Scientist: The target is a PIN domain-containing protein from Actinoplanes: MTQPRDVCLVFDTTAVTSWVRGSLAVGETLAEIDDEGGAVLIPLWCLVQAGDQTGMVDRERLDLLLKHPATFLIVDDGEDWDSLVALQQMTGAHDRASAALMALHMDVDVMTSKPHWYASVKNGQKTLLIED

The starting antibody Fv, numbered sequentially along each chain, is: VH: EVQLVESGGDLVKPGGSLKLSCAASRFDFSSYGMSWVRQTPDKRLEWVATIYKSPTRKYYPDSVKGRFTISRDNAKNTLYLQMSSLRSEDTAMYYCARSVKRVMDYWGQGTSVTVSS VL: DVVMTQTPLSLPVSLGDQASISCRSSQSLLRKDGTNSLHWYLQKPGQSPKVLMYKASNRASGVSDRFSGSGSGTDFTLKISRVEAEDLGVYFCSQHINYRITFGAGTKLELK

Predicted starting complex, target first:
Amino acid sequence: MTQPRDVCLVFDTTAVTSWVRGSLAVGETLAEIDDEGGAVLIPLWCLVQAGDQTGMVDRERLDLLLKHPATFLIVDDGEDWDSLVALQQMTGAHDRASAALMALHMDVDVMTSKPHWYASVKNGQKTLLIED
Amino acid sequence: EVQLVESGGDLVKPGGSLKLSCAASRFDFSSYGMSWVRQTPDKRLEWVATIYKSPTRKYYPDSVKGRFTISRDNAKNTLYLQMSSLRSEDTAMYYCARSVKRVMDYWGQGTSVTVSS
Amino acid sequence: DVVMTQTPLSLPVSLGDQASISCRSSQSLLRKDGTNSLHWYLQKPGQSPKVLMYKASNRASGVSDRFSGSGSGTDFTLKISRVEAEDLGVYFCSQHINYRITFGAGTKLELK
């Protein structure tokens, strides 16, 4: 995939929900990446799952995230369906599989509060823990 | 002028643990990323860890990931490196360095770590 | 990881000579903003490394204009127009194209 900025990180569902809830760790990380001219990828399925989990109570926080100049909403490529199946078996959910695939393609980490979801992905070495 | 002073280097046995400190002064510590770089006995430089202004952003090479933890205490202007499961190949002079836009612009004097039976 | 290859590993000179040090990377160091994430450090005898050049061609504060850097992508060169005694030491190139940093093996600039 081609992006206008150098990709630094992937936000999974937990990073998006943490943003909605005012996480200092997620907010400071996003701001720092923007200051460096970098990009954060948000898988569409992670956004959808976060919206479902929060019940859209703070829609404005989600809107701010999507309008942020350093964030890029990414739809999976249908040609990657077999890789997504394998990663869904490894991570237990399709939102997690999408985040893992993007992290592997871009050789970056998944920002998450649930690193155990990715324990089978490169021996658990593709996560950046949210510590709030 | 920027001042960085490392401490905590010691002689340890393989499998042991050690915590290094870097005292920073004469600049706004919280506004900068920080790195640890080691110089092995053959004089090669090897990057060991980076922590960004946002302390959540921590990165390591595969050679130390899972064994070393970088951290910072902005209130104390101090950078740390917690090392565990030490190996003989971890023997080196350990430098802390300030990072600005991907450049390590100031380096400390180093602290010596020896891992030997 | 990005492999950095420096040549030569040892460069004997006389004071006043021109010196040239090469650094080659296994991957392009050109970022999307048009800058190269290639930096040069000098470690003088008994001292810690100090930044000399950044983004291939920019001199760090206080560095003499006798130093110049050039190159883009995978091939980079550091030149010293007239070597002085304070220039002696080991020169390291490094890359920081992403969040990982690697160094060349170093070039020792020493008197003949």

Colleague: All structures and effects on binding come from computed models of the complex, not from measurements.

Scientist: What does VH Tyr52 to Asp do?

Colleague: Predicted binding is far weaker. In the parent sequence, this CDR-H2 tyrosine rests against target Glu32 and Glu36. The candidate cannot be placed reliably, but swapping a broad ring for a negative charge beside two glutamates probably removes packing and adds repulsion.

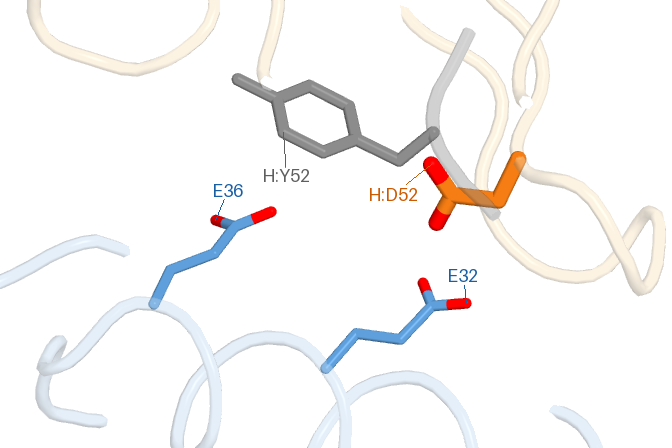
VH Tyr52 to Asp near target Glu32 and Glu36, with the old side chain gray, the new one orange and target residues blue. Throughout, dashed lines are the polar contacts of just the one model drawn; a bond that most other predictions lack is treated as absent in the text.

Scientist: And VH Thr56 to Arg?

Colleague: The calculation strongly disfavors it. Threonine touches target Ala25. Arginine keeps that contact, forms a salt bridge with target Glu28 and hydrogen-bonds to the backbone of Glu131. These apparent gains leave the result unexplained.

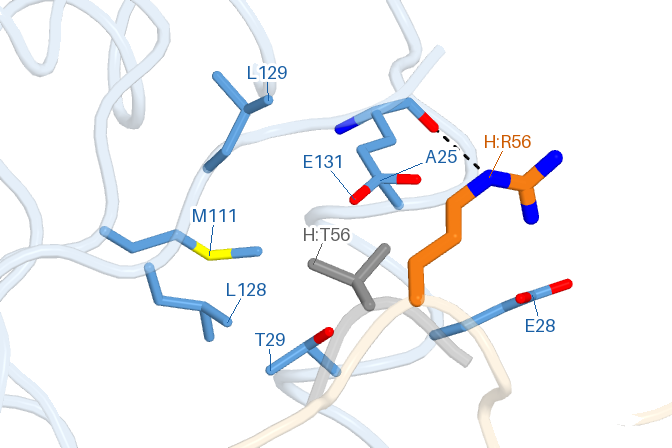
VH Thr56 to Arg, with target residues including Ala25, Glu28 and Glu131.

Scientist: How about VH Gly33 to Asp with VH Arg57 to Phe?

Colleague: That candidate is far inferior by the score. VH Gly33 has no stable target contact, while VH Arg57 lies against target Thr29 and Ile33 and pairs with Glu32 and Glu36. With no trustworthy model of the new complex, neither mutation can be singled out.

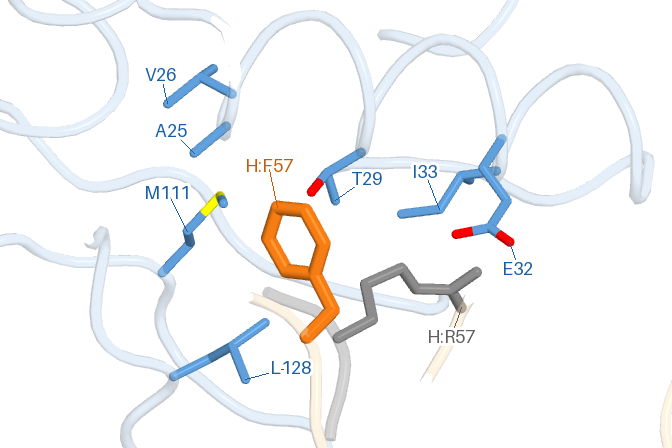
VH Arg57 to Phe, overlaid on the earlier pose near target Thr29, Glu32 and Ile33.

Scientist: What about VH Arg57 to Phe with VL Tyr99 to Leu?

Colleague: Predicted binding is stronger, and both mutations enter the parent sequence. Phenylalanine gives up the salt bridges and sits against target Thr29, Glu32 and Leu128. In CDR-L3, leucine meets target Leu9, where tyrosine meets Val108. VH Arg102 also gains a salt bridge to target Glu36. Nonpolar packing may suit this patch, though the credit belongs to the pair. Evidently VH Phe57 is acceptable in the company of a different mutation.

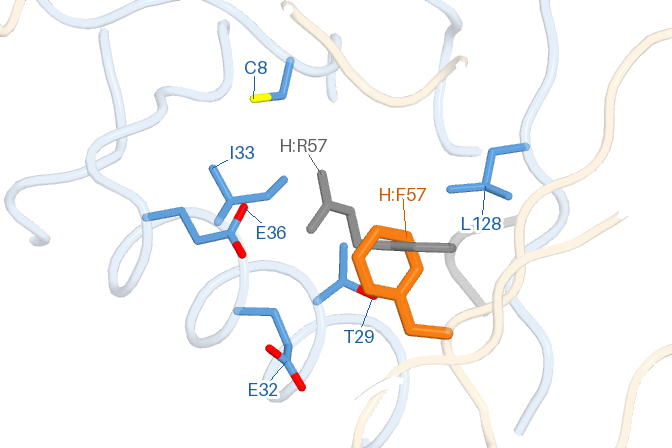
VH Arg57 to Phe among target Thr29, Glu32, Ile33, Glu36 and Leu128.

Scientist: What happens with VH Thr56 to Phe and VL Lys32 to His?

Colleague: The candidate is far superior by the score and becomes the parent sequence. The new phenylalanine extends threonine's contact with target Ala25 to Leu24 and Glu131. In CDR-L1, histidine loses lysine's backbone hydrogen bonds with target Gln3 and Asp6 and rests against Gln3, Arg5 and Gly37. The antibody shifts, and VH Phe57 reaches target Ile33. Broader hydrophobic coverage of the helical surface is a plausible reason, but neither mutation is isolated.

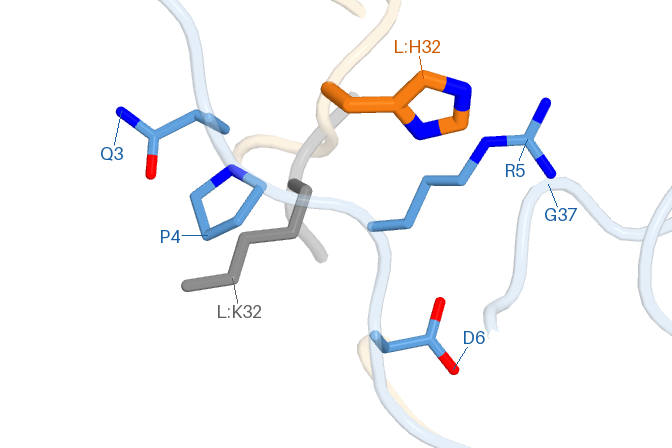
VL Lys32 to His beside target Gln3, Pro4, Arg5, Asp6 and Gly37.

Scientist: And VH Pro55 to Gly?

Colleague: The calculation favors it, so it is carried forward. Proline only grazes target Glu28, and glycine makes no lasting contact. The changes are in its neighbors: VH Tyr52 gains target Ile33, and VH Ser54 trades a hydrogen bond with target Glu28 for bonds with Glu32. Glycine's flexible backbone may let the loop settle more comfortably against the helix.

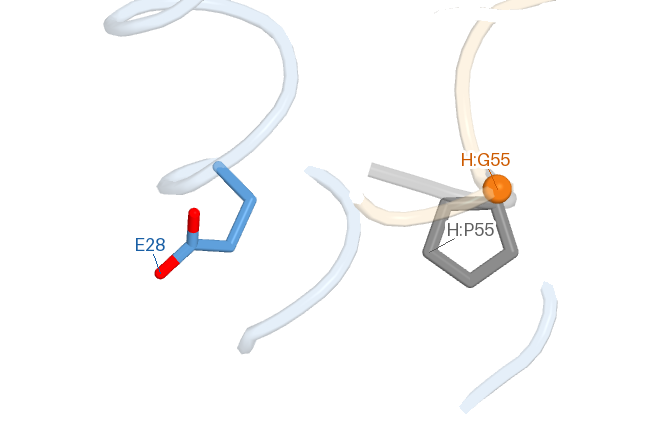
VH Pro55 to Gly near target Glu28.

Scientist: How does VH Tyr52 to His fare with VL Leu30 to Ala?

Colleague: Predicted binding is much weaker. Histidine hydrogen-bonds to target Glu32 but lacks tyrosine's contacts with Ile33 and Glu36. Alanine hardly reaches target Gln3, which leucine lies against, and the salt bridge from VH Arg102 to target Asp6 disappears. Both side chains shrink, and the new hydrogen bond apparently cannot repay the losses.

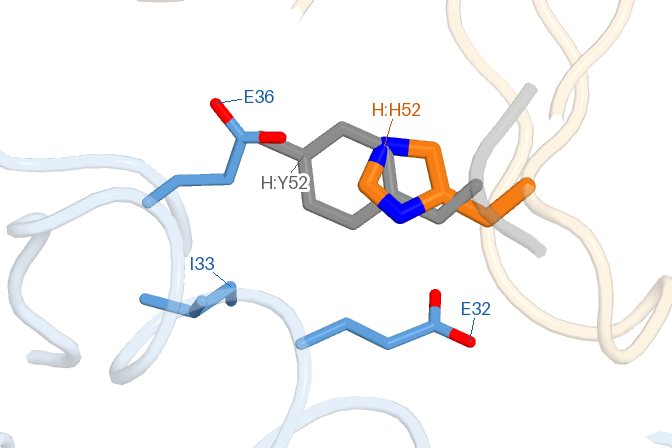
VH Tyr52 to His beside target Glu32, Ile33 and Glu36.

Scientist: What of VH Lys53 to Asp with VH Phe57 to Lys?

Colleague: They are heavily disfavored by the calculation, which finds no dependable binding arrangement. In the parent sequence, VH Lys53 touches target Glu32, and VH Phe57 nestles among target Cys8, Leu9, Thr29, Ile33 and Leu128. The pair would put an acid beside an acid and a charge into a largely nonpolar patch. Either could be costly.

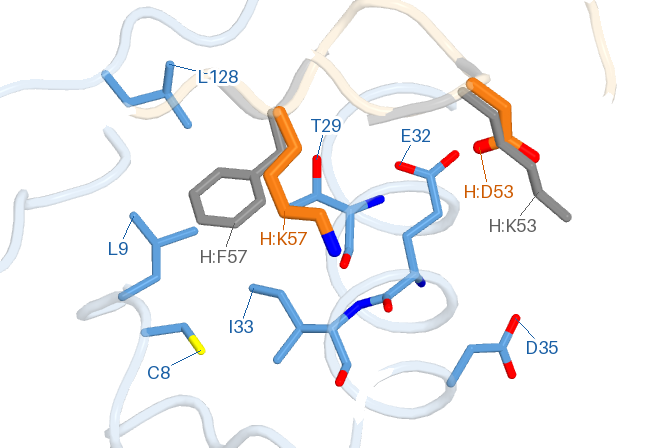
VH Lys53 to Asp and Phe57 to Lys, overlaid on the earlier pose near target Leu9, Glu32, Ile33, Asp35 and Leu128.

Scientist: And VH Lys53 to Asn alone?

Colleague: It is about level by the score, so the parent sequence stays. Asparagine only brushes target Glu32, where lysine makes fuller contact. Neither that contact nor the positive charge seems essential.

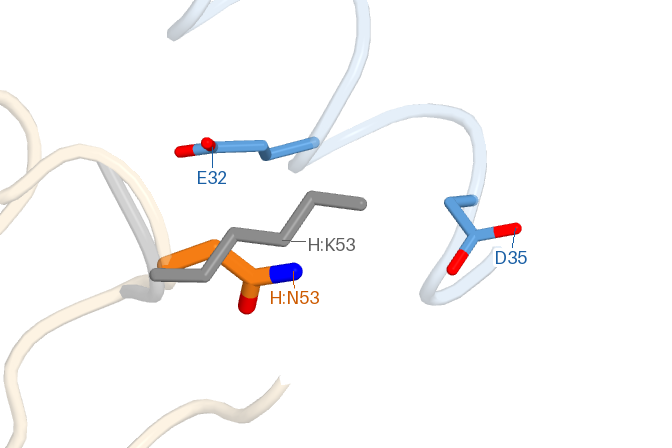
VH Lys53 to Asn near target Glu32 and Asp35.

Scientist: What comes of VH Ser54 to Asp with VL His32 to Arg?

Colleague: Predicted binding is far weaker, and the candidate's placement is uncertain. Serine sits against target Glu28 and hydrogen-bonds to Glu32, so aspartate would probably be repelled. Arginine also replaces a compact ring beside target Arg5 with a long, positive side chain, which may contribute.

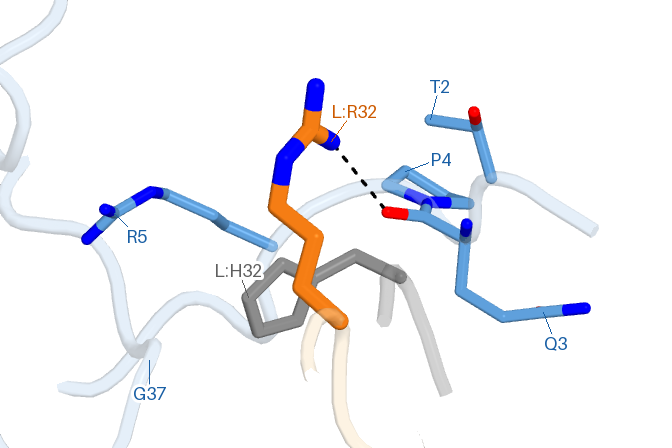
VL His32 to Arg with target Gln3, Pro4, Arg5 and Gly37.

Scientist: Suppose VL His32 to Arg comes with VH Phe57 to Arg?

Colleague: By the score, that is greatly inferior. VH Arg57 forms a salt bridge with target Glu36 and keeps Thr29 and Ile33, but loses Cys8, Leu9 and Leu128. VL Arg32 touches target Pro4 and bonds to the backbone of Arg5, replacing histidine's packing. The new polar contacts seem a poor exchange for what the rings provide, although the cost cannot be divided between them.

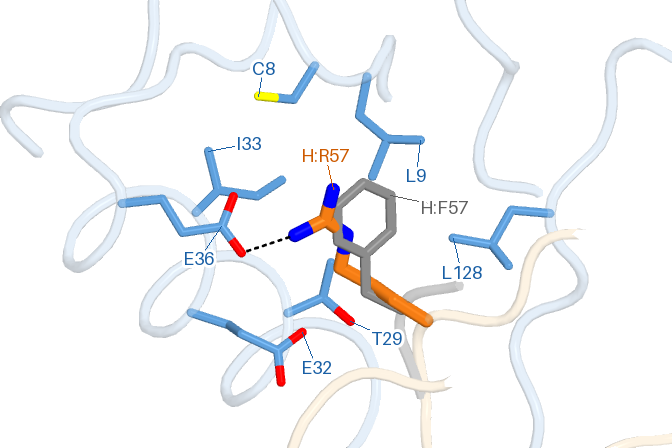
VH Phe57 to Arg among target Cys8, Leu9, Thr29, Ile33, Glu36 and Leu128.

Scientist: How about VH Ser54 to Tyr with VH Phe56 to Ala?

Colleague: The calculation disfavors this by a wide margin. Alanine still touches target Leu24 and Ala25 but no longer Glu131, while tyrosine lacks serine's hydrogen bonds to target Glu32. The antibody moves, with CDR-H2 contacts gathering on target Glu28, and VH Tyr52 leaves target Ile33 and Glu36. Relocating the bulk within the loop may spoil its fit along the helix.

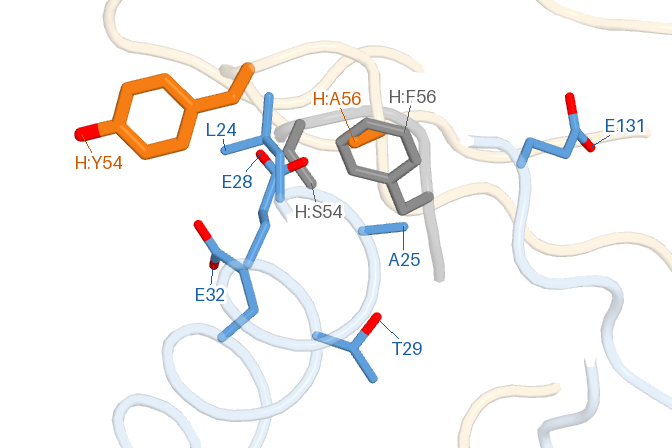
VH Ser54 to Tyr and Phe56 to Ala near target Leu24, Ala25, Glu28, Glu32 and Glu131.

Scientist: And VH Phe56 to Gly with VL Arg31 to Gly?

Colleague: Predicted binding is weaker. Removing the ring forfeits its packing against target Leu24, Ala25, Glu28 and Glu131. Removing the arginine forfeits a salt bridge to target Asp6 and a hydrogen bond to the backbone of Glu36. VH Lys58 also loses its salt bridge with target Glu131. Any of these losses could matter.

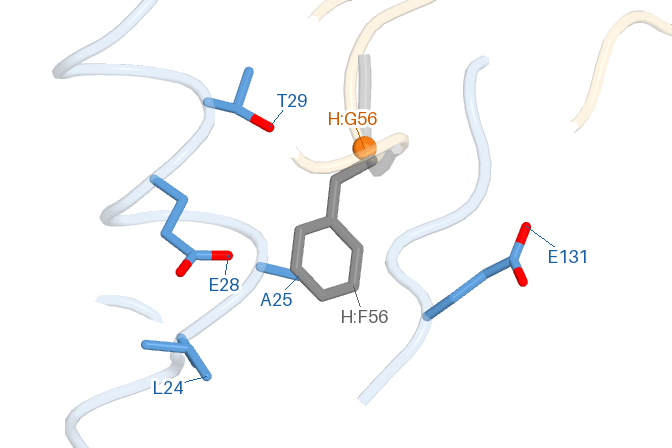
VH Phe56 to Gly beside target Leu24, Ala25, Glu28 and Glu131.

Scientist: What does VH Ser54 to Phe do alongside VL Ile97 to Val?

Colleague: Predicted binding is essentially unchanged, and neither mutation is kept. Phenylalanine retains contact with target Glu28 but loses serine's bonds to Glu32. VH Lys53 gains a backbone hydrogen bond to that glutamate, perhaps compensating. Isoleucine and valine both merely skim target Asp6. Bulk at VH position 54 therefore appears tolerable in itself.

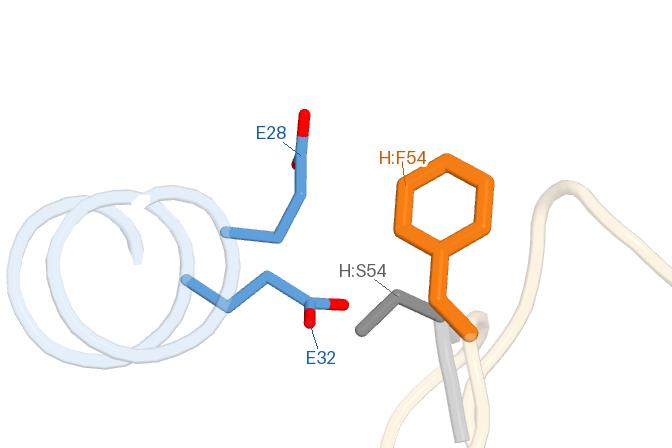
VH Ser54 to Phe near target Glu28 and Glu32.

Scientist: Which candidate is best overall?

Colleague: The one carrying VH Pro55 to Gly, Thr56 to Phe and Arg57 to Phe, with VL Lys32 to His and Tyr99 to Leu. It is far superior to the start by the score, and its interface is modelled with confidence.

Its sequence is: VH: EVQLVESGGDLVKPGGSLKLSCAASRFDFSSYGMSWVRQTPDKRLEWVATIYKSGFFKYYPDSVKGRFTISRDNAKNTLYLQMSSLRSEDTAMYYCARSVKRVMDYWGQGTSVTVSS VL: DVVMTQTPLSLPVSLGDQASISCRSSQSLLRHDGTNSLHWYLQKPGQSPKVLMYKASNRASGVSDRFSGSGSGTDFTLKISRVEAEDLGVYFCSQHINLRITFGAGTKLELK

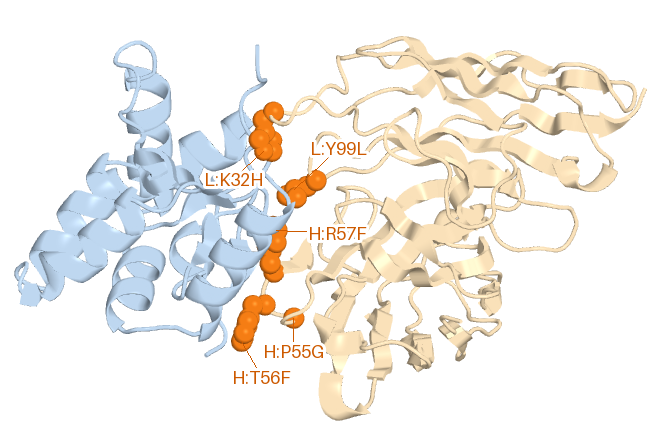
The whole final complex, with the target pale blue, the binder pale orange and side chains that differ from the start as orange spheres.

Scientist: So what does this target want from a binder?

Colleague: The predictions favor an aromatic CDR-H2, despite the target's many acidic residues. VH Tyr52 covers target Glu32, Ile33 and Glu36; VH Phe56 covers target Leu24 and Ala25; and VH Phe57 fills the target patch around Leu9, Ile33 and Leu128. Glycine is preferred to proline at VH position 55. VL His32, against the target's N-terminal loop, and VL Leu99, against target Cys8, are each favored as part of a pair.

Positive side chains complement the surrounding acids in the model: VH Arg102 meets target Asp6 and Glu36, VL Arg31 meets target Asp6, and VH Lys58 meets target Glu131. VH positions 53 and 54 tolerate some neutral replacements. The calculations argue against acids at VH positions 52 to 54, charges at VH positions 56 and 57, and shrinking the aromatic side chains, though most of that evidence comes from paired mutations.